Side-chain changes in a minibinder against a DUF503 domain-containing protein

The starting design was a 91-residue minibinder that laid two helices against a DUF503 domain-containing protein from Actinomycetota. Every structure and outcome here was computed, and none has been checked by experiment.

Target: MVTALTMHVAALDIDLHLPEARSLKAKRATVKAILEGARQRFRVAVAEVGFHDQWQRSRLGMAAVASTPGHVEEVLDEVERFVWSRPDIEIVAIDRRWLDGEG

Starting design: SFNIDFAAYGLESKDLSIEEFATYKLLKHMNKAAQSGDKKKIRKFFRLLEGFVEKLPEVKEIYEEFAKAGNIGEPEAADRFIRLTLEKLAQ

Here is the predicted structure of the unmutated complex.
């Protein structure tokens, strides 16, 4: 159990379709751009966490840490907006998960 | 029952800005949430829209009216918001 006083951690679980991808190479280029864009811009931890072998599907994880839950929420809202602004993907779902035991 | 023919607004053949495009996509998902009665998702999509509508003045007016009313999580209010916003985007 993480103490609730000074550290709050949450992640986005992002399920994507990539309707324009016609190869694993094309899919990986798009995923890399999203992951690096989010990491550099918002300083979140990022990874592809599922569907590694599919051309038109990807599952991404993006995690933020801050001293208040409100600040974590603000960062993750901006990350979500970044993803929603991309023209080359379709969002199947984005779920937010608290990792410090609060959910 | 909150069925919206999004294609009928003609926006998919229009040259939309990044903000207009993101708004359109979020409205589609908001409609899905309204159809399922998922008030929490309706409110989330509405909150995310704030960041895009800042650059869309006439849509921002609609956004602010519904934000002030405070009932956007109700599927009926969401449906009305989506239709008004689509009409404005289609102009």
């Amino acid at each position: 159990m993480v103490t609730a006083l000074t550290m709050h951690v949450a992640a986005l679980d992002i399920d994507l379709h990539l309707p324009e991808a016609r190869s694993l190479k094309a899919k990986r280029a798009t995923v890399k751009a999203i992951l690096e864009g989010a990491r550099q811009r918002f300083r979140v931890a990022v990874a592809e966490v599922g569907f590694h072998d599919q051309w038109q599907r990807s599952r991404l994880g993006m995690a933020a840490v801050a001293s208040t839950p409100g600040h974590v929420e603000e960062v993750l809202d901006e990350v979500e907006r970044f993803v929603w602004s991309r023209p080359d993907i379709e969002i199947v779902a984005i779920d937010r998960r608290w990792l410090d035991g609060e959910g | 029952s909150f069925n919206i023919d999004f294609a009928a607004y003609g926006l998919e053949s229009k040259d939309l800005s990044i903000e207009e495009f993101a708004t359109y996509k979020l409205l589609k998902h908001m409609n899905k949430a309204a159809q399922s009665g998922d008030k929490k998702k309706i409110r989330k999509f509405f909150r995310l829209l704030e960041g895009f509508v800042e650059k869309l003045p006439e849509v921002k007016e609609i956004y602010e009216e519904f934000a002030k009313a405070g009932n956007i999580g109700e599927p009926e209010a969401a449906d009305r918001f989506i239709r008004l916003t689509l009409e404005k985007l289609a102009q």

The binder's K25, L26 and H29 in helix 1, with F45 and F52 in helix 2, gathered around W84 on a target helix. Alongside, binder K44 and R47 formed salt bridges with target E80 and D77. Each variant was made from, and compared with, the best design so far, called the baseline. All changes were in the binder.

1. The first variant combined L48P and G51S in helix 2. L48 had rested on target D77 and E80, its backbone hydrogen-bonded to R81, which G51 only grazed. The pair was predicted to be strongly deleterious. No reliable pose emerged, perhaps because proline distorts helices.

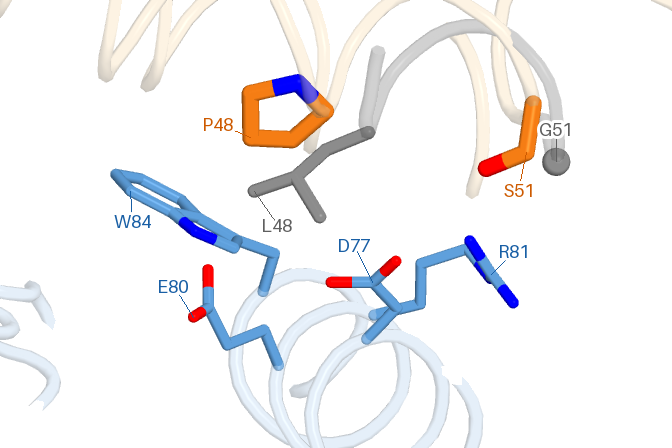
L48P and G51S near target D77, E80, R81 and W84, with old side chains gray, new ones orange and target residues blue. Here and below, any dashes link polar atoms that lie close in one sampled model; some don't hold up in repeat predictions, and the text doesn't count them.

2. R47H and L48Q replaced the arginine paired with target D77 and the leucine lying on D77 and E80. The calculation strongly disfavored them and could not place the binder with confidence. Giving up a positive charge and a nonpolar contact together was a plausible cause.

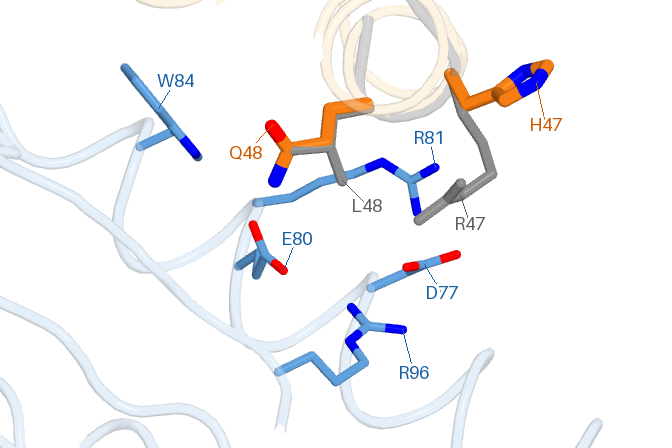
L48Q and R47H, overlaid on the baseline pose, near target D77, E80 and R81.

3. H29R altered a histidine packed against target W84, while N71E altered a loop residue without lasting target contact. This variant was heavily disfavored. Its placement was uncertain, leaving no contacts to explain why.

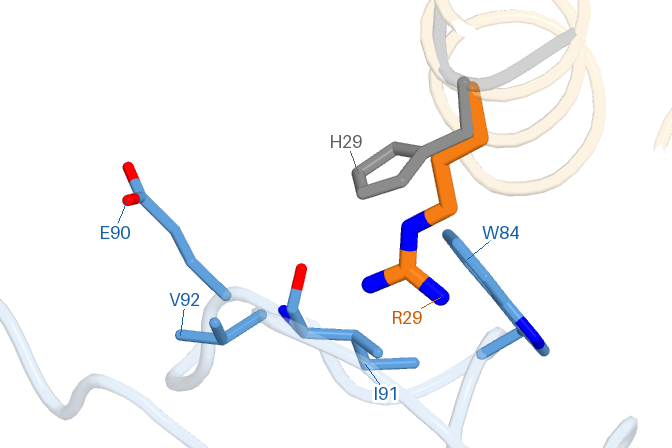
H29R, overlaid on the baseline pose, near target W84, E90 and I91.

4. H29R, beside target W84, came next with G51Q, at the fringe of target R81. The predicted effect was severely deleterious, with no dependable pose. The shared arginine may have fitted poorly beside the tryptophan, though it was never tested alone.

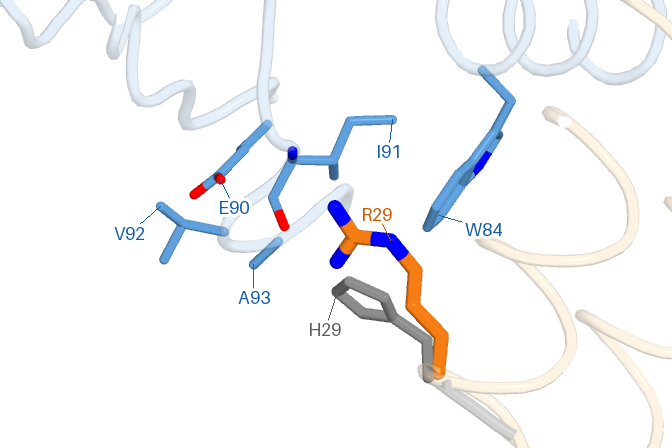
H29R, overlaid on the baseline pose, near target W84, I91 and V92.

5. M30L changed a helix 1 residue with no steady target partner, and F52Y added a hydroxyl to a ring touching target R81, W84 and S85. The calculation disfavored the pair. The binder sat differently, with Y52 packing against and hydrogen-bonding to target E80 and W84. Those bonds apparently did not make up for the original arrangement.

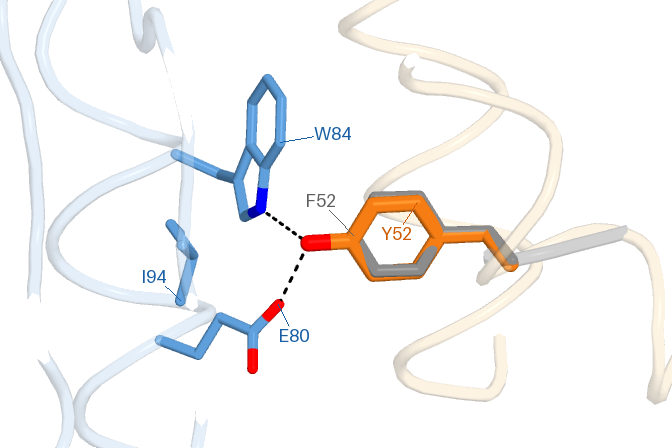
F52Y near target E80, W84 and I94, with the old binder overlaid on the new pose.

6. L26I reshaped a contact with target W84, and K44R replaced a lysine that bonded to target E80 and the backbone of I94. The variant was predicted to be strongly beneficial and became the baseline. Both residues kept those contacts, and R44 also lay against target R96 despite their like charges. Binder H29 gained packing on target I91, and binder K41 a salt bridge with target D95. Arginine's broad, flat end may have helped seat the binder along this strand, but the credit could not be divided between the changes.

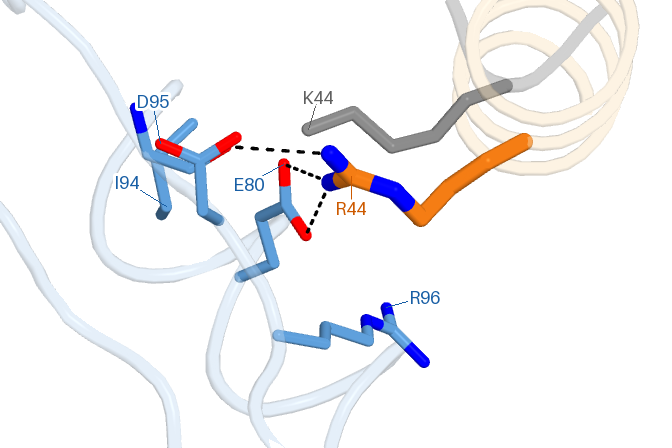
K44R near target E80, I94, D95 and R96.

7. K25F and G51W introduced two aromatic rings. K25 had leaned on target W84 and hydrogen-bonded to the backbone of W84 and R86, while G51 had brushed target R81. The calculation strongly disfavored the variant and found no convincing pose. Phenylalanine cannot supply those bonds, and tryptophan may have crowded the interface.

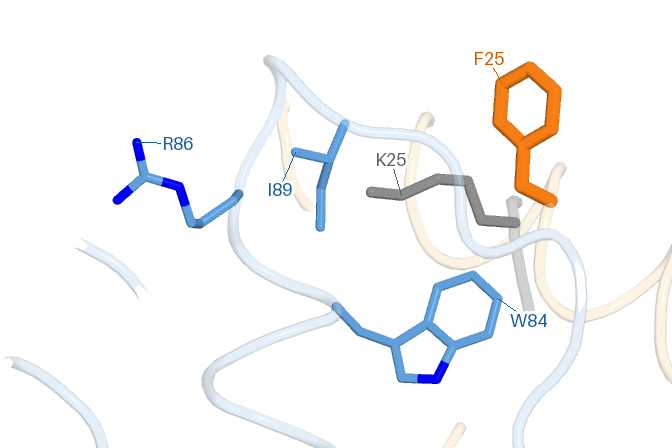
K25F near target W84, R86 and I89.

8. H29F replaced a histidine that touched target W84 and I91 and bonded to the I91 backbone, and R47E reversed the charge facing target D77. The pair was predicted to be highly deleterious. F29 kept the packing without the hydrogen bond, E47 merely grazed target R81, and binder R44 lost its hold on target I94 and R96. The lost polar contacts probably mattered.

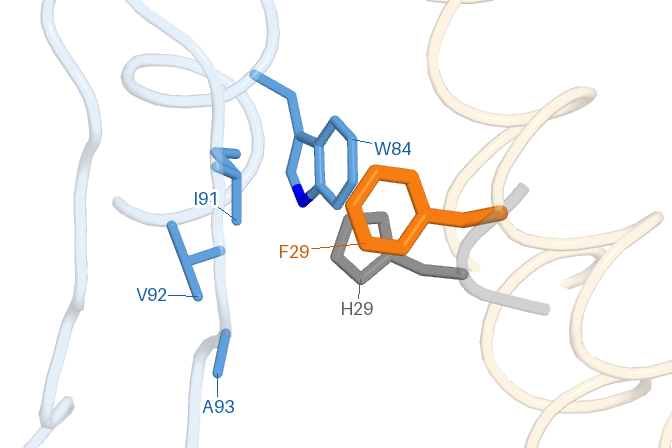
H29F near target W84, I91, V92 and A93.

9. F21V shortened a helix 1 residue resting on target P87, and L56I changed a loop residue without steady target contact. The calculation favored this variant, and both changes joined the baseline. Neither new residue touched the target consistently, so the contacts did not explain the gain.

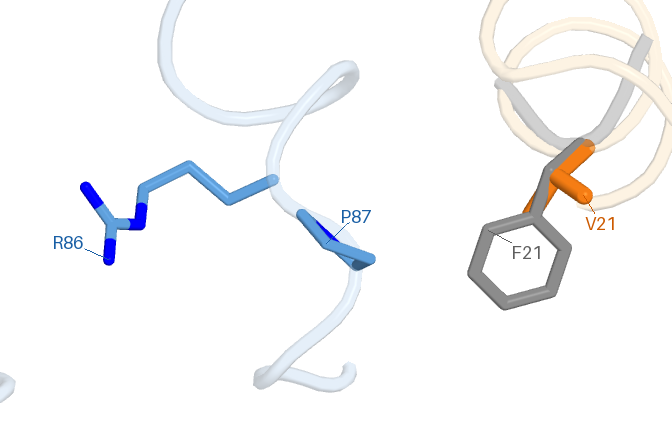
F21V near target R86 and P87.

10. I18F enlarged a helix 1 residue touching target S85, while L48A trimmed the leucine spanning target D77, E80 and R81. The variant was strongly disfavored. F18 still met S85, but A48 only skimmed target R81 and W84, and binder K25 lost its bonds to the target backbone. New packing by binder R44 on target E80, and F45 on target I94, apparently could not compensate.

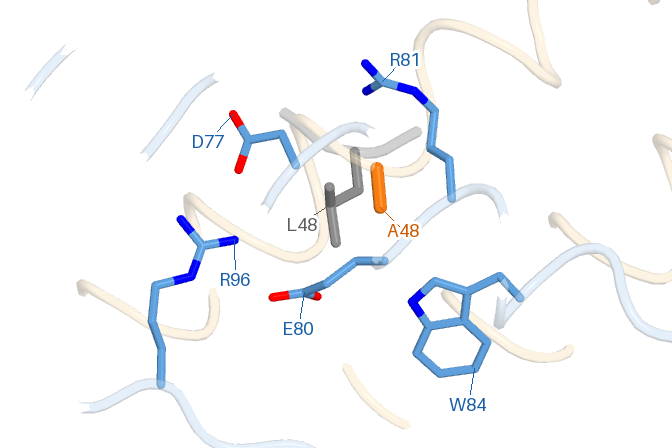
L48A near target D77, E80, R81 and W84.

11. K25R changed the lysine bonded to the target backbone at W84 and R86, and R47Y changed the partner of target D77. Together they were predicted to be very deleterious. R25 stayed on W84 and bonded to the backbone of target R86, P87 and I89, while Y47 touched D77 without a salt bridge. Binder H29, R44 and L48 lost packing on target I91, R96 and D77, respectively, suggesting a generally looser fit.

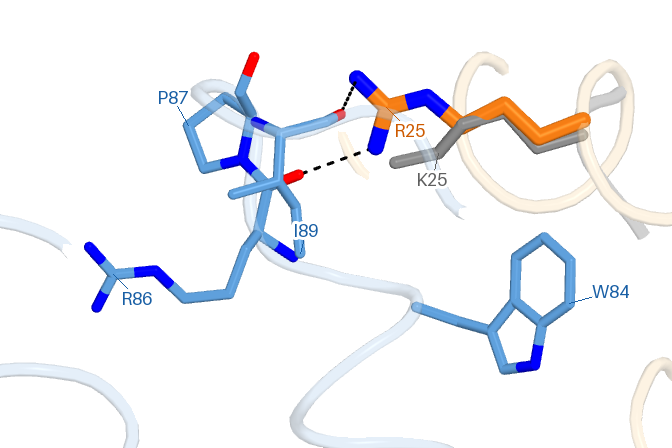
K25R near target W84, R86, P87 and I89.

12. H29L replaced the histidine against target W84 and I91, and R47E the arginine paired with target D77. The calculation heavily disfavored them, yielding no trustworthy pose. Leucine's side chain cannot hydrogen-bond, and glutamate probably repelled D77.

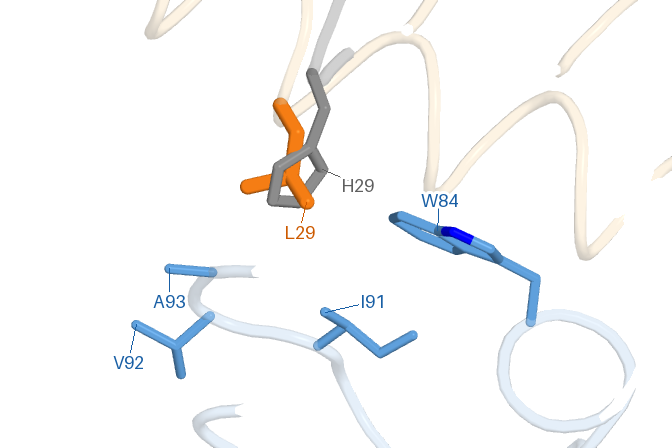
H29L near target W84, I91, V92 and A93.

13. I18L altered the contact with target S85, and L48D the contact with target D77, E80 and R81. The predicted effect was strongly deleterious, and the binder's position was unresolved. An aspartate beside two target acids was the likelier difficulty.

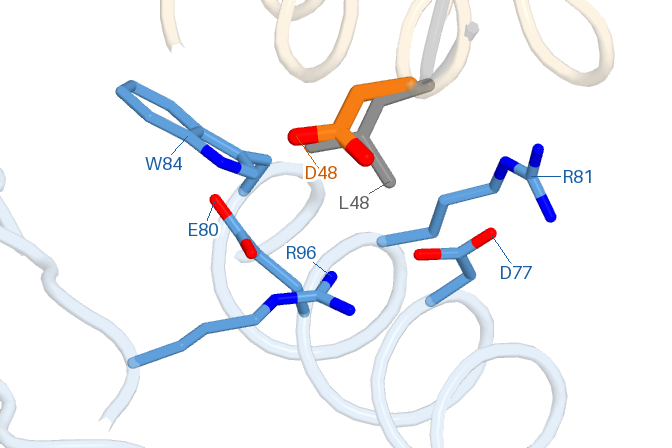
L48D, overlaid on the baseline pose, near target D77, E80 and R81.

14. S1D changed the binder's first residue, which had no stable target contact, and I26A shortened a side chain against target W84. This pair was sharply disfavored, with no reliable pose. Alanine may have left a gap that leucine or isoleucine had filled.

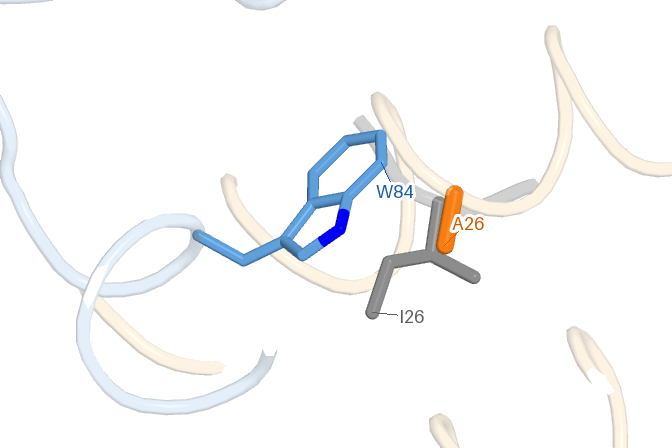
I26A near target W84.

15. K25F replaced the lysine bonded to target W84 and R86, while L48N replaced the leucine on target D77, E80 and R81. The calculation strongly disfavored the combination. No credible complex formed, plausibly because hydrogen bonds and nonpolar packing were removed at once.

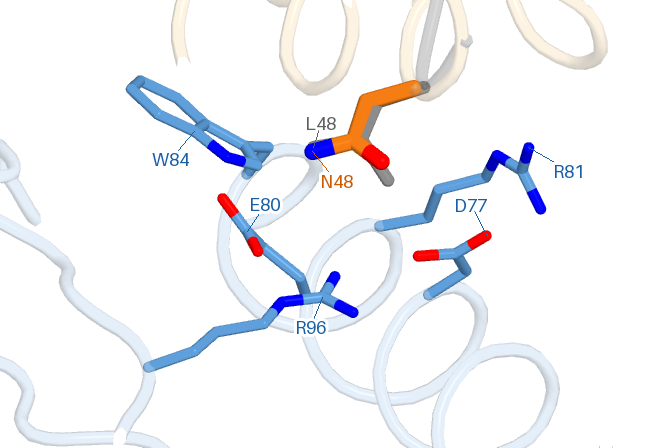
L48N, overlaid on the baseline pose, near target D77, E80 and R81.

16. A22G changed a helix 1 alanine lightly touching target W84 and S85, and L48F enlarged the leucine on target D77, E80 and R81. The variant was predicted to be severely deleterious, its pose uncertain. Glycine may have destabilized the helix, or the ring may have been too bulky.

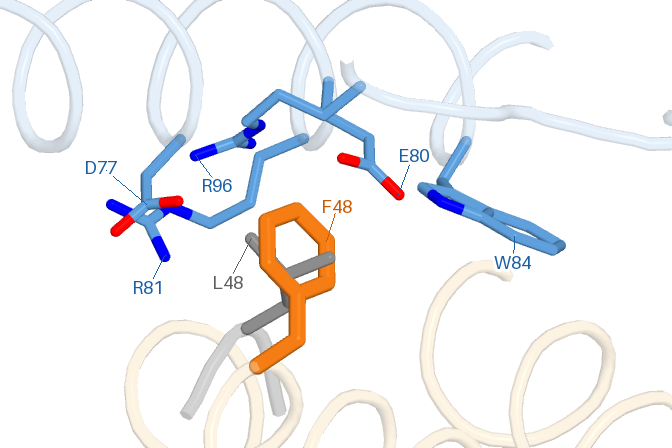
L48F near target D77, E80, R81 and W84.

17. A22W enlarged that alanine near target W84 and S85, while F52I replaced the ring on target R81, W84 and S85. The pair was heavily disfavored and could not be placed confidently. Crowding at binder position 22 or lost aromatic packing at 52 could have been responsible.

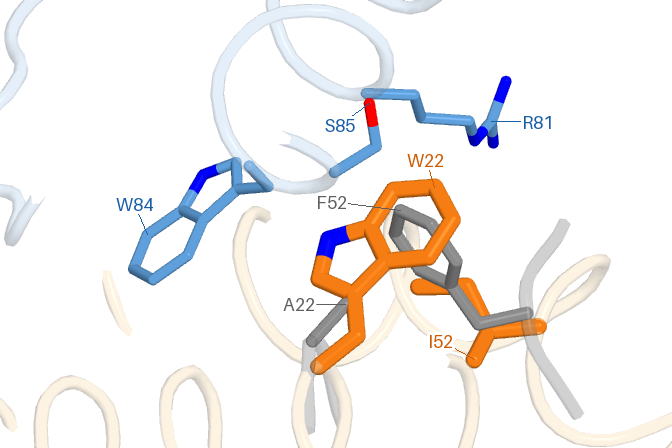
A22W and F52I near target R81, W84 and S85.

18. R44I replaced the arginine engaging target E80, I94 and R96, and G51Y the glycine grazing target R81. The calculation strongly disfavored this variant. I44 still touched R96, Y51 lay on R81, and binder F45 reached target I94. The added packing probably could not replace the E80 salt bridge and the I94 backbone bond.

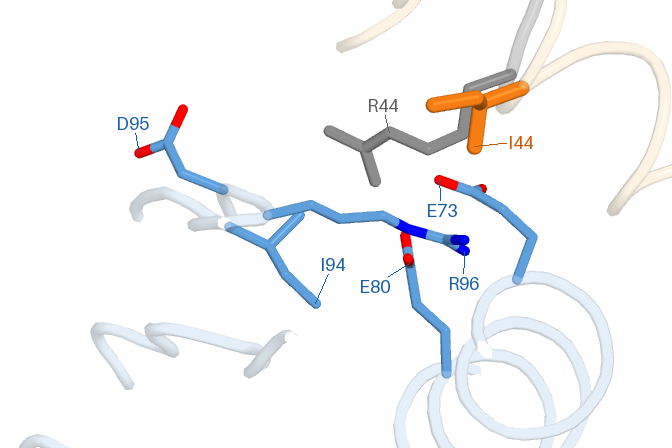
R44I near target E80, I94, D95 and R96.

The best design overall was variant 9, which carried F21V, L26I, K44R and L56I and was strongly favored over the start by the calculation.

Final design: SFNIDFAAYGLESKDLSIEEVATYKILKHMNKAAQSGDKKKIRRFFRLLEGFVEKIPEVKEIYEEFAKAGNIGEPEAADRFIRLTLEKLAQ

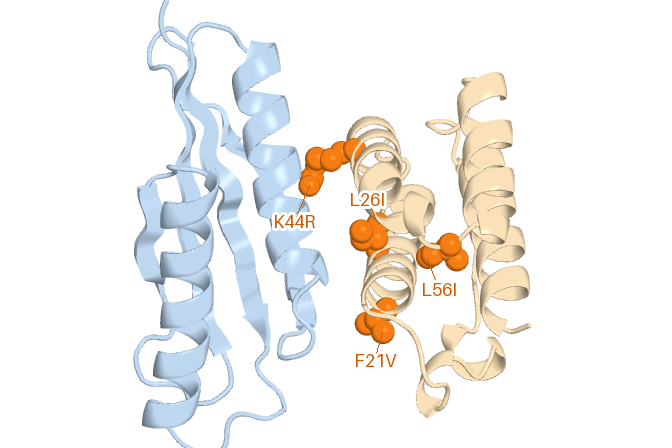
The final complex, with the target pale blue, the binder pale orange and side chains that differ from the start as orange spheres.

What did this target want from a binder? The predictions favored a close, largely nonpolar enclosure of target W84, built from binder I26, F45 and F52, with I18 on neighboring target S85. Binder K25 and H29 completed it, each combining packing with hydrogen bonding to the target backbone. Across the target's acidic surface, the predictions favored positive side chains: binder K41 for D95, R44 for E80 and the I94 backbone, and R47 for D77. At binder position 48 they favored leucine, lying across target D77, E80 and R81.

The calculation disfavored variants that removed the charge at binder position 44 or 47, replaced K25, H29 or F52, shrank I26, or put proline or a small, polar or aromatic residue at 48. Variants that enlarged binder A22 or G51 also fared poorly. Because changes always came in pairs, these preferences remained inferences about the individual positions.